Reviewing nanobody designs against a DUF6527 family protein from Gammaproteobacteria

The target is a DUF6527 family protein from Gammaproteobacteria, and the sequence used here may be a single domain of it.

Target sequence: MADVIRVDGPRASFTCPGCKARHTIMIAPSRPGTPVWTWNGRKDQPTFKPSILVTGTWPITDDEADRIMAGEKIEPEPFRCHSFVTDGRIRFLSDCTHEMAGETVDLVPEARP

Starting nanobody, with both chains numbered sequentially: QVQLQESGGGLVQAGGSLRLSCAVSGSDSNIVEMDWYRQAPGKQRELVASLYLDGTTEYADSVKGRFTITRDNAKNTVYLQMNSLKPEDTAVYYCHALALDSTSGYSLGAYWGQGTQVTVSS

Modelled complex:
Amino acid sequence: MADVIRVDGPRASFTCPGCKARHTIMIAPSRPGTPVWTWNGRKDQPTFKPSILVTGTWPITDDEADRIMAGEKIEPEPFRCHSFVTDGRIRFLSDCTHEMAGETVDLVPEARP
Amino acid sequence: QVQLQESGGGLVQAGGSLRLSCAVSGSDSNIVEMDWYRQAPGKQRELVASLYLDGTTEYADSVKGRFTITRDNAKNTVYLQMNSLKPEDTAVYYCHALALDSTSGYSLGAYWGQGTQVTVSS
């Protein structure tokens, strides 16, 4: 069974299919005040607790970048990615702002040399 | 809130060098990861380089040995030094930060810059 997360010291990371970006959380202490998720110890079927909430702004599109470089003012769109990771599956809550809101999918294996 | 502004892009000949800068402002004390992504026309965005809170770095295989990510804490700026540039490095380069959200202690803020164009001519 292929690993779907990578663990480096106190960090666990995976590719989020909703955000199309890597999410990195702490699974062991590193700095005072840094939150630590519990991890079931499995890389092929990870479970993290509690949920993972990622907020921010959507990355600009190529078209929006061209318009900004031409001097147009564009306000970034806010985004929200709220999920549970259980036994290697990611369940997106309905408050996500991306296309996978409300869906549950398998995490994809990390491709690292 | 974290705000990111890239600069340093431009046109460069193959084999040349370029240094991208990402100025970080706002509430940046909770940043746990800084990254550079790039997106070429018609391709998916790809992770290029990462700098973690503990100073550890990672690189995509396609740029290992050529690119270096660093941070200058005094200037609150993250750099991507790009050496031995190739035409396939042509892309818009985006700075990205993951920071802890102050609300529950179990959330992350993801912040993107607006991007800077790098064009490598043959």
């Amino acid at each position: 069974m292929a690993d779907v997360i990578r663990v480096d010291g106190p960090r666990a990371s995976f590719t989020c299919p909703g955000c199309k970006a890597r999410h990195t959380i702490m699974i062991a202490p590193s700095r005072p005040g840094t939150p630590v998720w519990t991890w079931n110890g499995r890389k092929d079927q990870p479970t993290f607790k509690p949920s993972i909430l990622v907020t921010g702004t959507w990355p600009i599109t190529d078209d929006e970048a061209d318009r900004i470089m031409a001097g147009e003012k564009i306000e970034p769109e806010p985004f929200r990615c709220h999920s549970f990771v259980t036994d290697g599956r990611i369940r997106f809550l309905s408050d996500c702002t991306h296309e996978m809101a409300g869906e549950t999918v398998d995490l994809v294996p990390e491709a690292r040399p | 809130q974290v705000q990111l502004q890239e600069s340093g892009g431009g046109l460069v000949q193959a084999g040349g060098s370029l240094r991208l800068s990402c100025a970080v402002s706002g509430s940046d004390s909770n940043i746990v990861e800084m990254d550079w992504y790039r997106q070429a026309p018609g391709k998916q965005r790809e992770l290029v380089a990462s700098l973690y809170l503990d100073g550890t770095t990672e690189y995509a295989d396609s740029v290992k040995g050529r690119f270096t990510i660093t941070r200058d804490n005094a200037k609150n700026t993250v750099y991507l030094q790009m050496n031995s540039l190739k035409p396939e490095d042509t892309a818009v380069y985006y700075c990205h930060a993951l920071a802890l959200d102050s609300t529950s202690g179990y959330s992350l803020g993801a912040y993107w810059g607006q991007g800077t164009q790098v064009t490598v001519s043959s």

The structures here are modelled, and every effect on binding described below comes from a computed interface score, not from an experiment.

The first design carries p.Ser50Asp/p.Asp54Asn, two replacements in the nanobody's second CDR loop. In the starting binder, Ser50 hydrogen-bonds to target Arg22, and Asp54 forms a salt bridge with target Arg11. The binder bearing p.Ser50Asp/p.Asp54Asn is predicted to underperform the starting design, which stays the current lead. The model finds no placement it can trust for this variant, so its new contacts are unknown. One possible reason is crowding of negative charge, since binder Glu33, Asp35 and Glu58 already gather around Arg22.

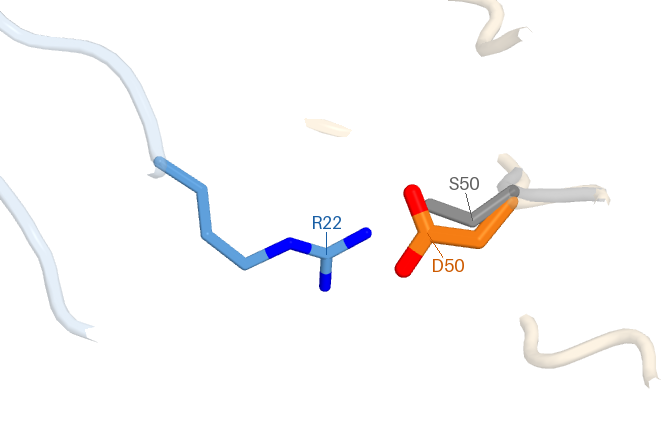
Close-up of p.Ser50Asp, the variant laid onto the earlier design's pose, with the old side chain gray, the new one orange and target Arg22 blue. These views use one predicted model apiece and draw its polar contacts as dashes; the text counts only contacts that most of the models share.

The next design carries p.Gly105Ser/p.Gly109Asp, both in the third CDR loop. Gly105 makes only slight contact with target Pro35, and Gly109 does the same with target Thr55. Together, p.Gly105Ser/p.Gly109Asp seem not to matter for predicted binding, and the starting design remains the lead. Asp109 gains a hydrogen bond to Thr55, while Ser105 has no lasting contact with the target. The new hydrogen bond may simply be worth little overall, as it replaces contact with water.

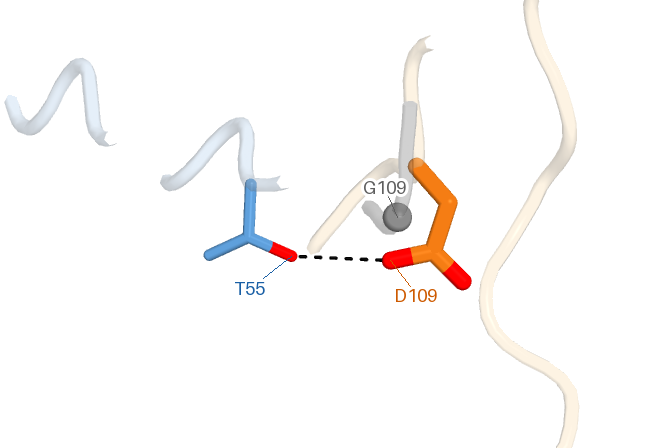
Close-up of p.Gly109Asp beside target Thr55.

Next comes p.Tyr106Arg/p.Ser107Glu, again in the third CDR loop. Tyr106 lies against target Pro35, Trp37 and Pro50, a greasy and partly aromatic patch, and Ser107 packs against target Leu53. Carrying p.Tyr106Arg/p.Ser107Glu, the binder is probably weaker than the current lead, according to the prediction, so neither replacement is kept. No reliable pose emerges, and the new contacts cannot be read. A likely factor is that two charged side chains replace an aromatic ring and a small neutral group beside a largely hydrophobic surface.

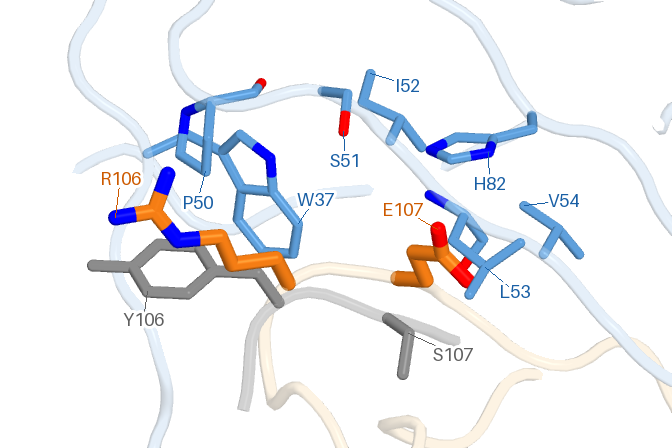
Close-up of p.Tyr106Arg/p.Ser107Glu, the variant laid onto the earlier design's pose, near target Trp37, Pro50, Ser51, Ile52, Leu53, Val54 and His82.

The following design pairs p.Thr56Ile in the second CDR loop with p.Gly109Ile in the third. Thr56 skims target Arg11, and Gly109 skims target Thr55. The binder bearing p.Thr56Ile/p.Gly109Ile is predicted to outperform the current lead, and it becomes the new one. Both isoleucines still touch their old neighbours only lightly, but the unchanged framework residue Leu47 now packs on target Arg22. The direct contacts explain little of the gain, and the two replacements cannot be credited separately.

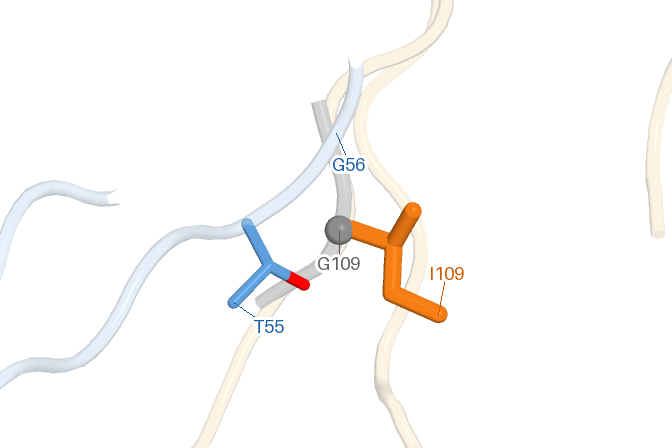
Close-up of p.Gly109Ile near target Thr55 and Gly56.

On that lead, p.Leu53Gln/p.Leu98His changes one residue in the second CDR loop and one in the third. Leu53 sits against target Arg31, and Leu98 packs on target Thr24. The pair p.Leu53Gln/p.Leu98His seems to hurt binding in the prediction, and the lead is unchanged. The variant has no dependable modelled pose, so what the new side chains touch is uncertain. Histidine is more polar than leucine, and that may cost some packing around position 98.

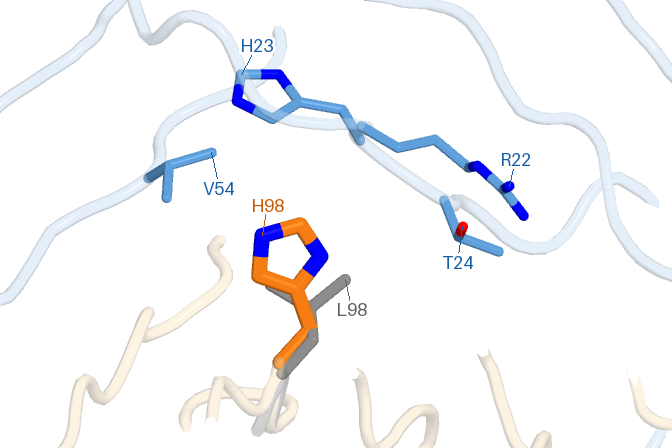
Close-up of p.Leu98His near target Arg22, His23, Thr24 and Val54.

A single replacement follows, p.Leu100Phe in the third CDR loop. Leu100 packs on target Thr34 and Pro35. Carrying p.Leu100Phe, the binder is probably stronger than the current lead, as modelled, and it takes over that role. Phe100 reaches Met26 and Trp37 as well as Thr34 and Pro35, and the backbone of binder Asn30 gains a hydrogen bond to target Arg31. Some contacts disappear: Leu47 on Arg22, Glu58 packing on Arg6, and a hydrogen bond from Tyr106 to the backbone of Val36. The larger aromatic side chain plausibly covers more of this hydrophobic patch, enough to outweigh those losses.

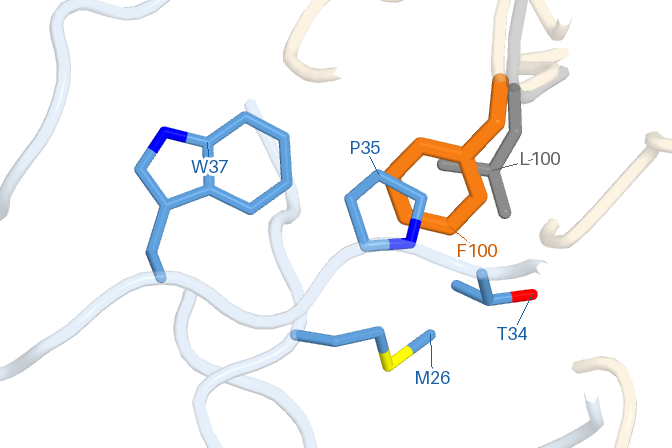
Close-up of p.Leu100Phe near target Met26, Thr34, Pro35 and Trp37.

The next design revisits that position with p.Phe100Asp/p.Gly105Pro. Phe100 packs on target Met26, Thr34, Pro35 and Trp37, and Gly105 only just meets Pro35. The binder bearing p.Phe100Asp/p.Gly105Pro is predicted to perform like the current lead, which is kept. Asp100 gives up the hydrophobic packing but forms a salt bridge with target Arg31 and a hydrogen bond to Thr34. Pro105 has no stable target contact, Leu47 packs on Arg22 again, and Val32 lets go of Met26. The gain in charge pairing may roughly offset the lost aromatic contact.

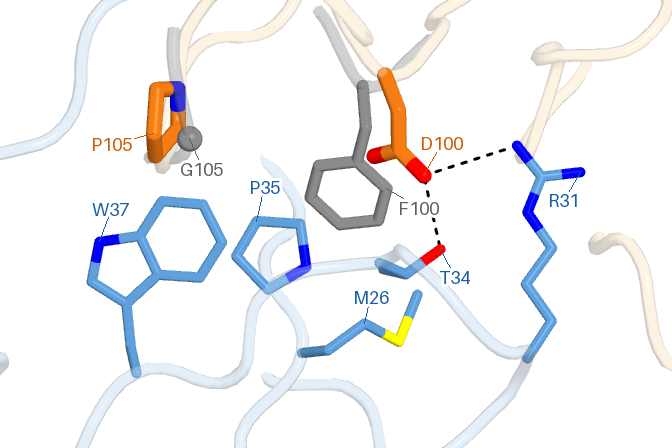
Close-up of p.Phe100Asp/p.Gly105Pro near target Met26, Arg31, Thr34, Pro35 and Trp37.

Then comes p.Leu53Thr/p.Leu108Arg. In the current lead, Leu53 has only a marginal contact with target Arg31. Leu108 packs on target Val54 and shares backbone-to-backbone hydrogen bonds with Leu53 and Thr55 of the target. Together, p.Leu53Thr/p.Leu108Arg seem to hurt predicted binding badly, and the design is dropped. Arg108 keeps the backbone bonds and packs on Trp37 and Val54, while Thr53 still meets Arg31 only in passing. Elsewhere, Leu98 loses Thr24 and the Asn30 backbone loses its bond to Arg31. Placing a charged side chain against a hydrophobic surface is a plausible cost, though the pair is not separated here.

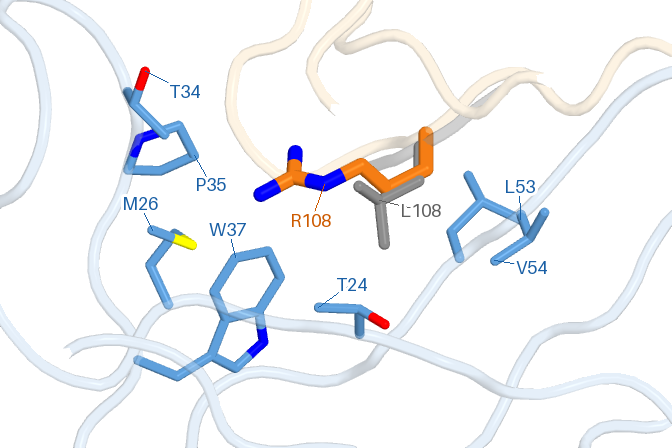
Close-up of p.Leu108Arg near target Thr24, Met26, Thr34, Pro35, Trp37, Leu53 and Val54.

The next design carries p.Tyr106Arg/p.Ile109Thr. Tyr106 packs on target Pro35, Trp37 and Pro50, and Ile109 has light contact with Thr55 and Gly56. Carrying p.Tyr106Arg/p.Ile109Thr, the binder is probably far weaker than the current lead, by prediction, and the lead stands. Arg106 still packs on the two prolines and hydrogen-bonds to the backbone of Val36, but it no longer packs on Trp37. Thr109 keeps a faint contact with Thr55, Glu58 packs on Arg6 again, and the Asn30 bond to Arg31 is lost. Losing the aromatic ring beside Trp37 may be part of the cost.

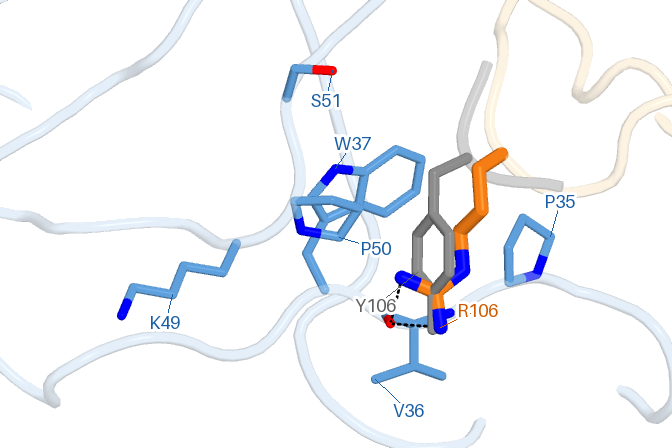
Close-up of p.Tyr106Arg near target Pro35, Val36, Trp37, Lys49, Pro50 and Ser51.

Now position 53 changes alone, with p.Leu53Ser. Leu53 makes slight contact with target Arg31. The binder bearing p.Leu53Ser is predicted to outperform the current lead, and it replaces it. Ser53 touches Arg31 no more than leucine did, but Glu58 now packs on Arg6 and Leu98 on His23. A small polar residue may suit this thinly covered spot better than an exposed greasy one. Since a small polar residue is welcome here, p.Leu108Arg looks the likelier source of the earlier loss with p.Leu53Thr, though threonine is never modelled alone.

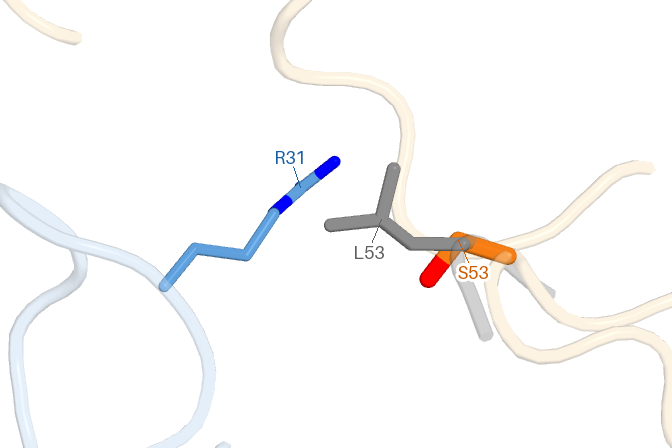
Close-up of p.Leu53Ser near target Arg31.

The following design carries p.Asp28Ile in the first CDR loop and p.Gly105Pro in the third. Neither Asp28 nor Gly105 has a steady contact with the target. Together, p.Asp28Ile/p.Gly105Pro seem to help predicted binding, and the design becomes the current lead. The new residues do not hold the target either. Framework Trp112 gains packing on target Ala21, while Glu58 stops packing on Arg6. These contacts do not clearly explain the improvement, and the pair's shares are unknown.

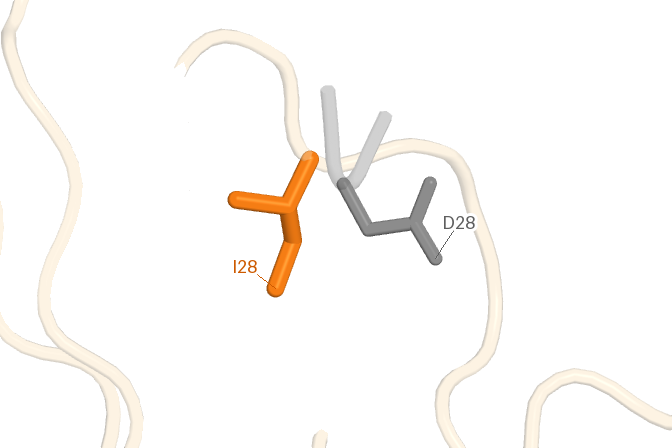
Close-up of p.Asp28Ile, where no target residue is close enough to be drawn.

Next is p.Ser107Ile. Ser107 packs on target Leu53. Carrying p.Ser107Ile, the binder is probably no different from the current lead, as computed, so serine stays. Ile107 packs on Leu53 too, Tyr106 hydrogen-bonds to the backbone of Val36, and Trp112 packs on target Trp58. The extra hydrophobic bulk evidently adds little to the predicted result.

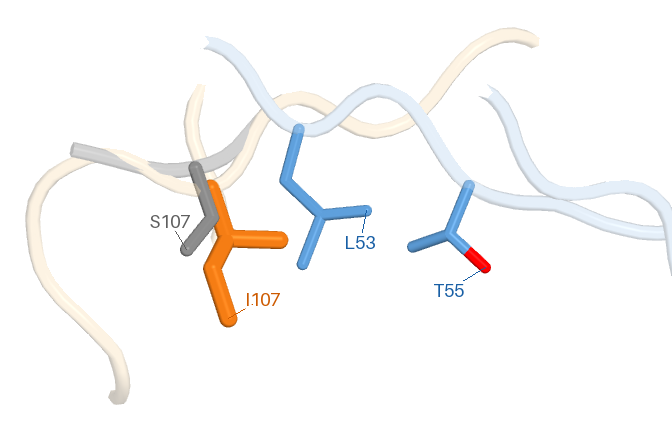
Close-up of p.Ser107Ile near target Leu53 and Thr55.

At position 109, the next replacement is p.Ile109Leu. Ile109 has a light contact with target Thr55. The binder bearing p.Ile109Leu is predicted to perform like the current lead, and isoleucine is retained. Leu109 has the same slight contact, though Gln114 no longer packs on target Ile60. The two side chains are similar in size and greasiness, which fits the even result.

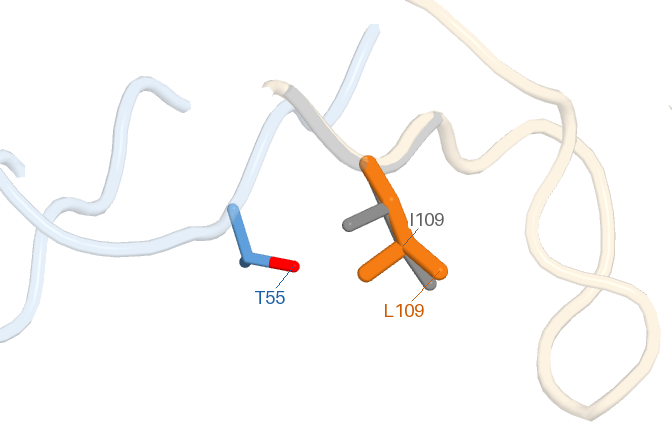
Close-up of p.Ile109Leu near target Thr55.

The next design combines p.Ile31Asp in the first CDR loop with p.Tyr52Leu in the second. Ile31 brushes target Arg31, while Tyr52 packs on Arg11 and Arg22 and hydrogen-bonds to Arg22. Together, p.Ile31Asp/p.Tyr52Leu seem not to matter for predicted binding, and the lead is unchanged. Asp31 forms a salt bridge with target Arg31, and its backbone hydrogen-bonds to the same residue. Leu52 still packs on Arg11 but loses Arg22. The new charge pairing may balance that loss.

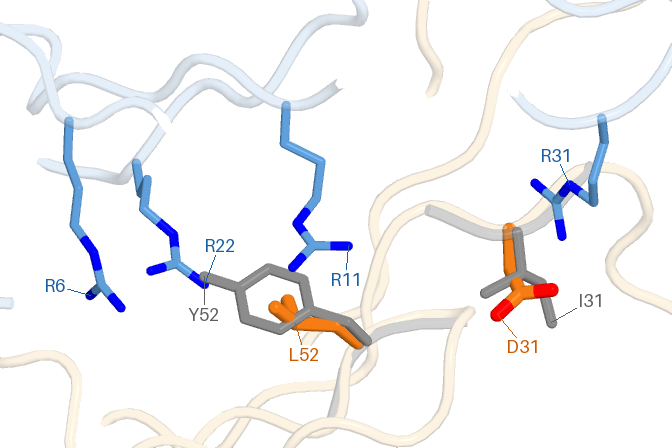
Close-up of p.Tyr52Leu/p.Ile31Asp near target Arg6, Arg11, Arg22 and Arg31.

A further single replacement is p.Tyr59Leu, near the end of the second CDR loop. Tyr59 touches target Pro113 only at its margin. Carrying p.Tyr59Leu, the binder is probably no different from the current lead, in the model's estimate, and tyrosine stays. Leu59 has the same marginal contact, so there is little interaction to gain or lose.

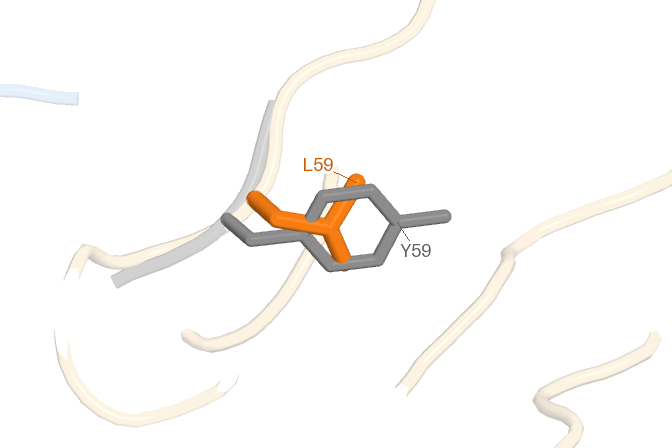
Close-up of p.Tyr59Leu, where no target residue is close enough to be drawn.

The last design carries p.Asp54Pro/p.Tyr59Phe. Asp54 forms a salt bridge with target Arg11, and Tyr59 lightly meets Pro113. The binder bearing p.Asp54Pro/p.Tyr59Phe is predicted to perform like the current lead, and is not adopted. Neither new residue holds the target. Leu108 gains packing on Trp37, while Tyr52 loses its packing on Arg22. The salt bridge may contribute little because pairing charges also means stripping them of water.

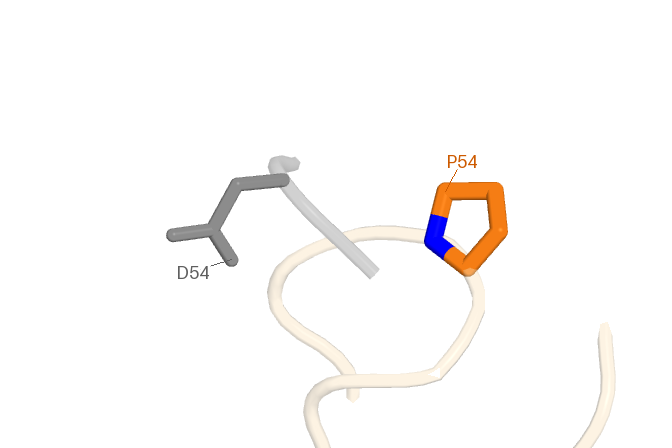
Close-up of p.Asp54Pro, the old binder laid onto the new pose, where no target residue is close enough to be drawn.

The best design overall is therefore the lead that gained p.Asp28Ile/p.Gly105Pro. It also carries p.Leu53Ser, p.Thr56Ile, p.Leu100Phe and p.Gly109Ile, and is predicted to be far better than the starting nanobody.

Final nanobody: QVQLQESGGGLVQAGGSLRLSCAVSGSISNIVEMDWYRQAPGKQRELVASLYSDGITEYADSVKGRFTITRDNAKNTVYLQMNSLKPEDTAVYYCHALAFDSTSPYSLIAYWGQGTQVTVSS

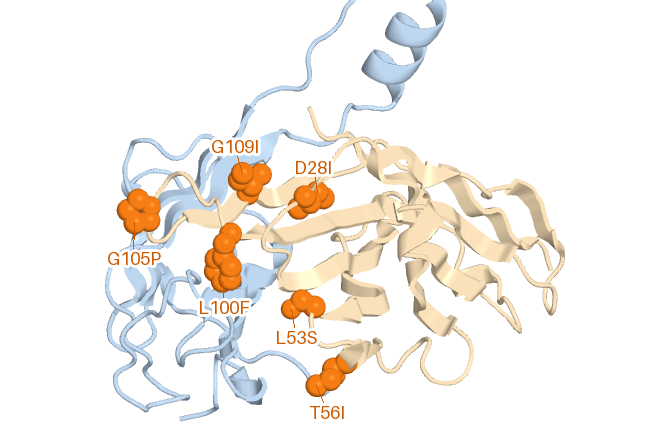
The whole final complex, with the target pale blue, the binder pale orange and the side chains that differ from the start shown as orange spheres.

For this target, the predictions favor a binder that matches two surfaces. The first is basic, formed by target Arg6, Arg11 and Arg22. Binder Glu33, Asp35 and Glu58 meet it with negative charge and are never varied, so their importance is inferred from contacts alone. Ser50 is best left in place, because the one design with aspartate there does worse, though Asp54Asn came with it. Asp54 itself looks replaceable, as does Tyr52 when Asp31 accompanies the change.

The second surface is hydrophobic, built from target Met26, Pro35, Trp37, Pro50 and Val54. Position 106 favors tyrosine: both designs with arginine there lose ground, although each carries a second replacement. Position 100 favors phenylalanine over leucine, with aspartate a possible alternative through Arg31. Leucine is the safer choice at 98 and 108, where histidine and arginine appear only in losing pairs.

Around these, position 53 favors serine over leucine, and position 109 accepts isoleucine or leucine equally. Position 107 tolerates serine or isoleucine, and position 59 takes leucine as readily as tyrosine. Isoleucine at 28 and proline at 105 are worth keeping together, without a clear contact to explain them. The main thing to avoid is positive charge facing the hydrophobic patch, and any further acid near Glu58 deserves care, since that residue already sits close to target Asp8.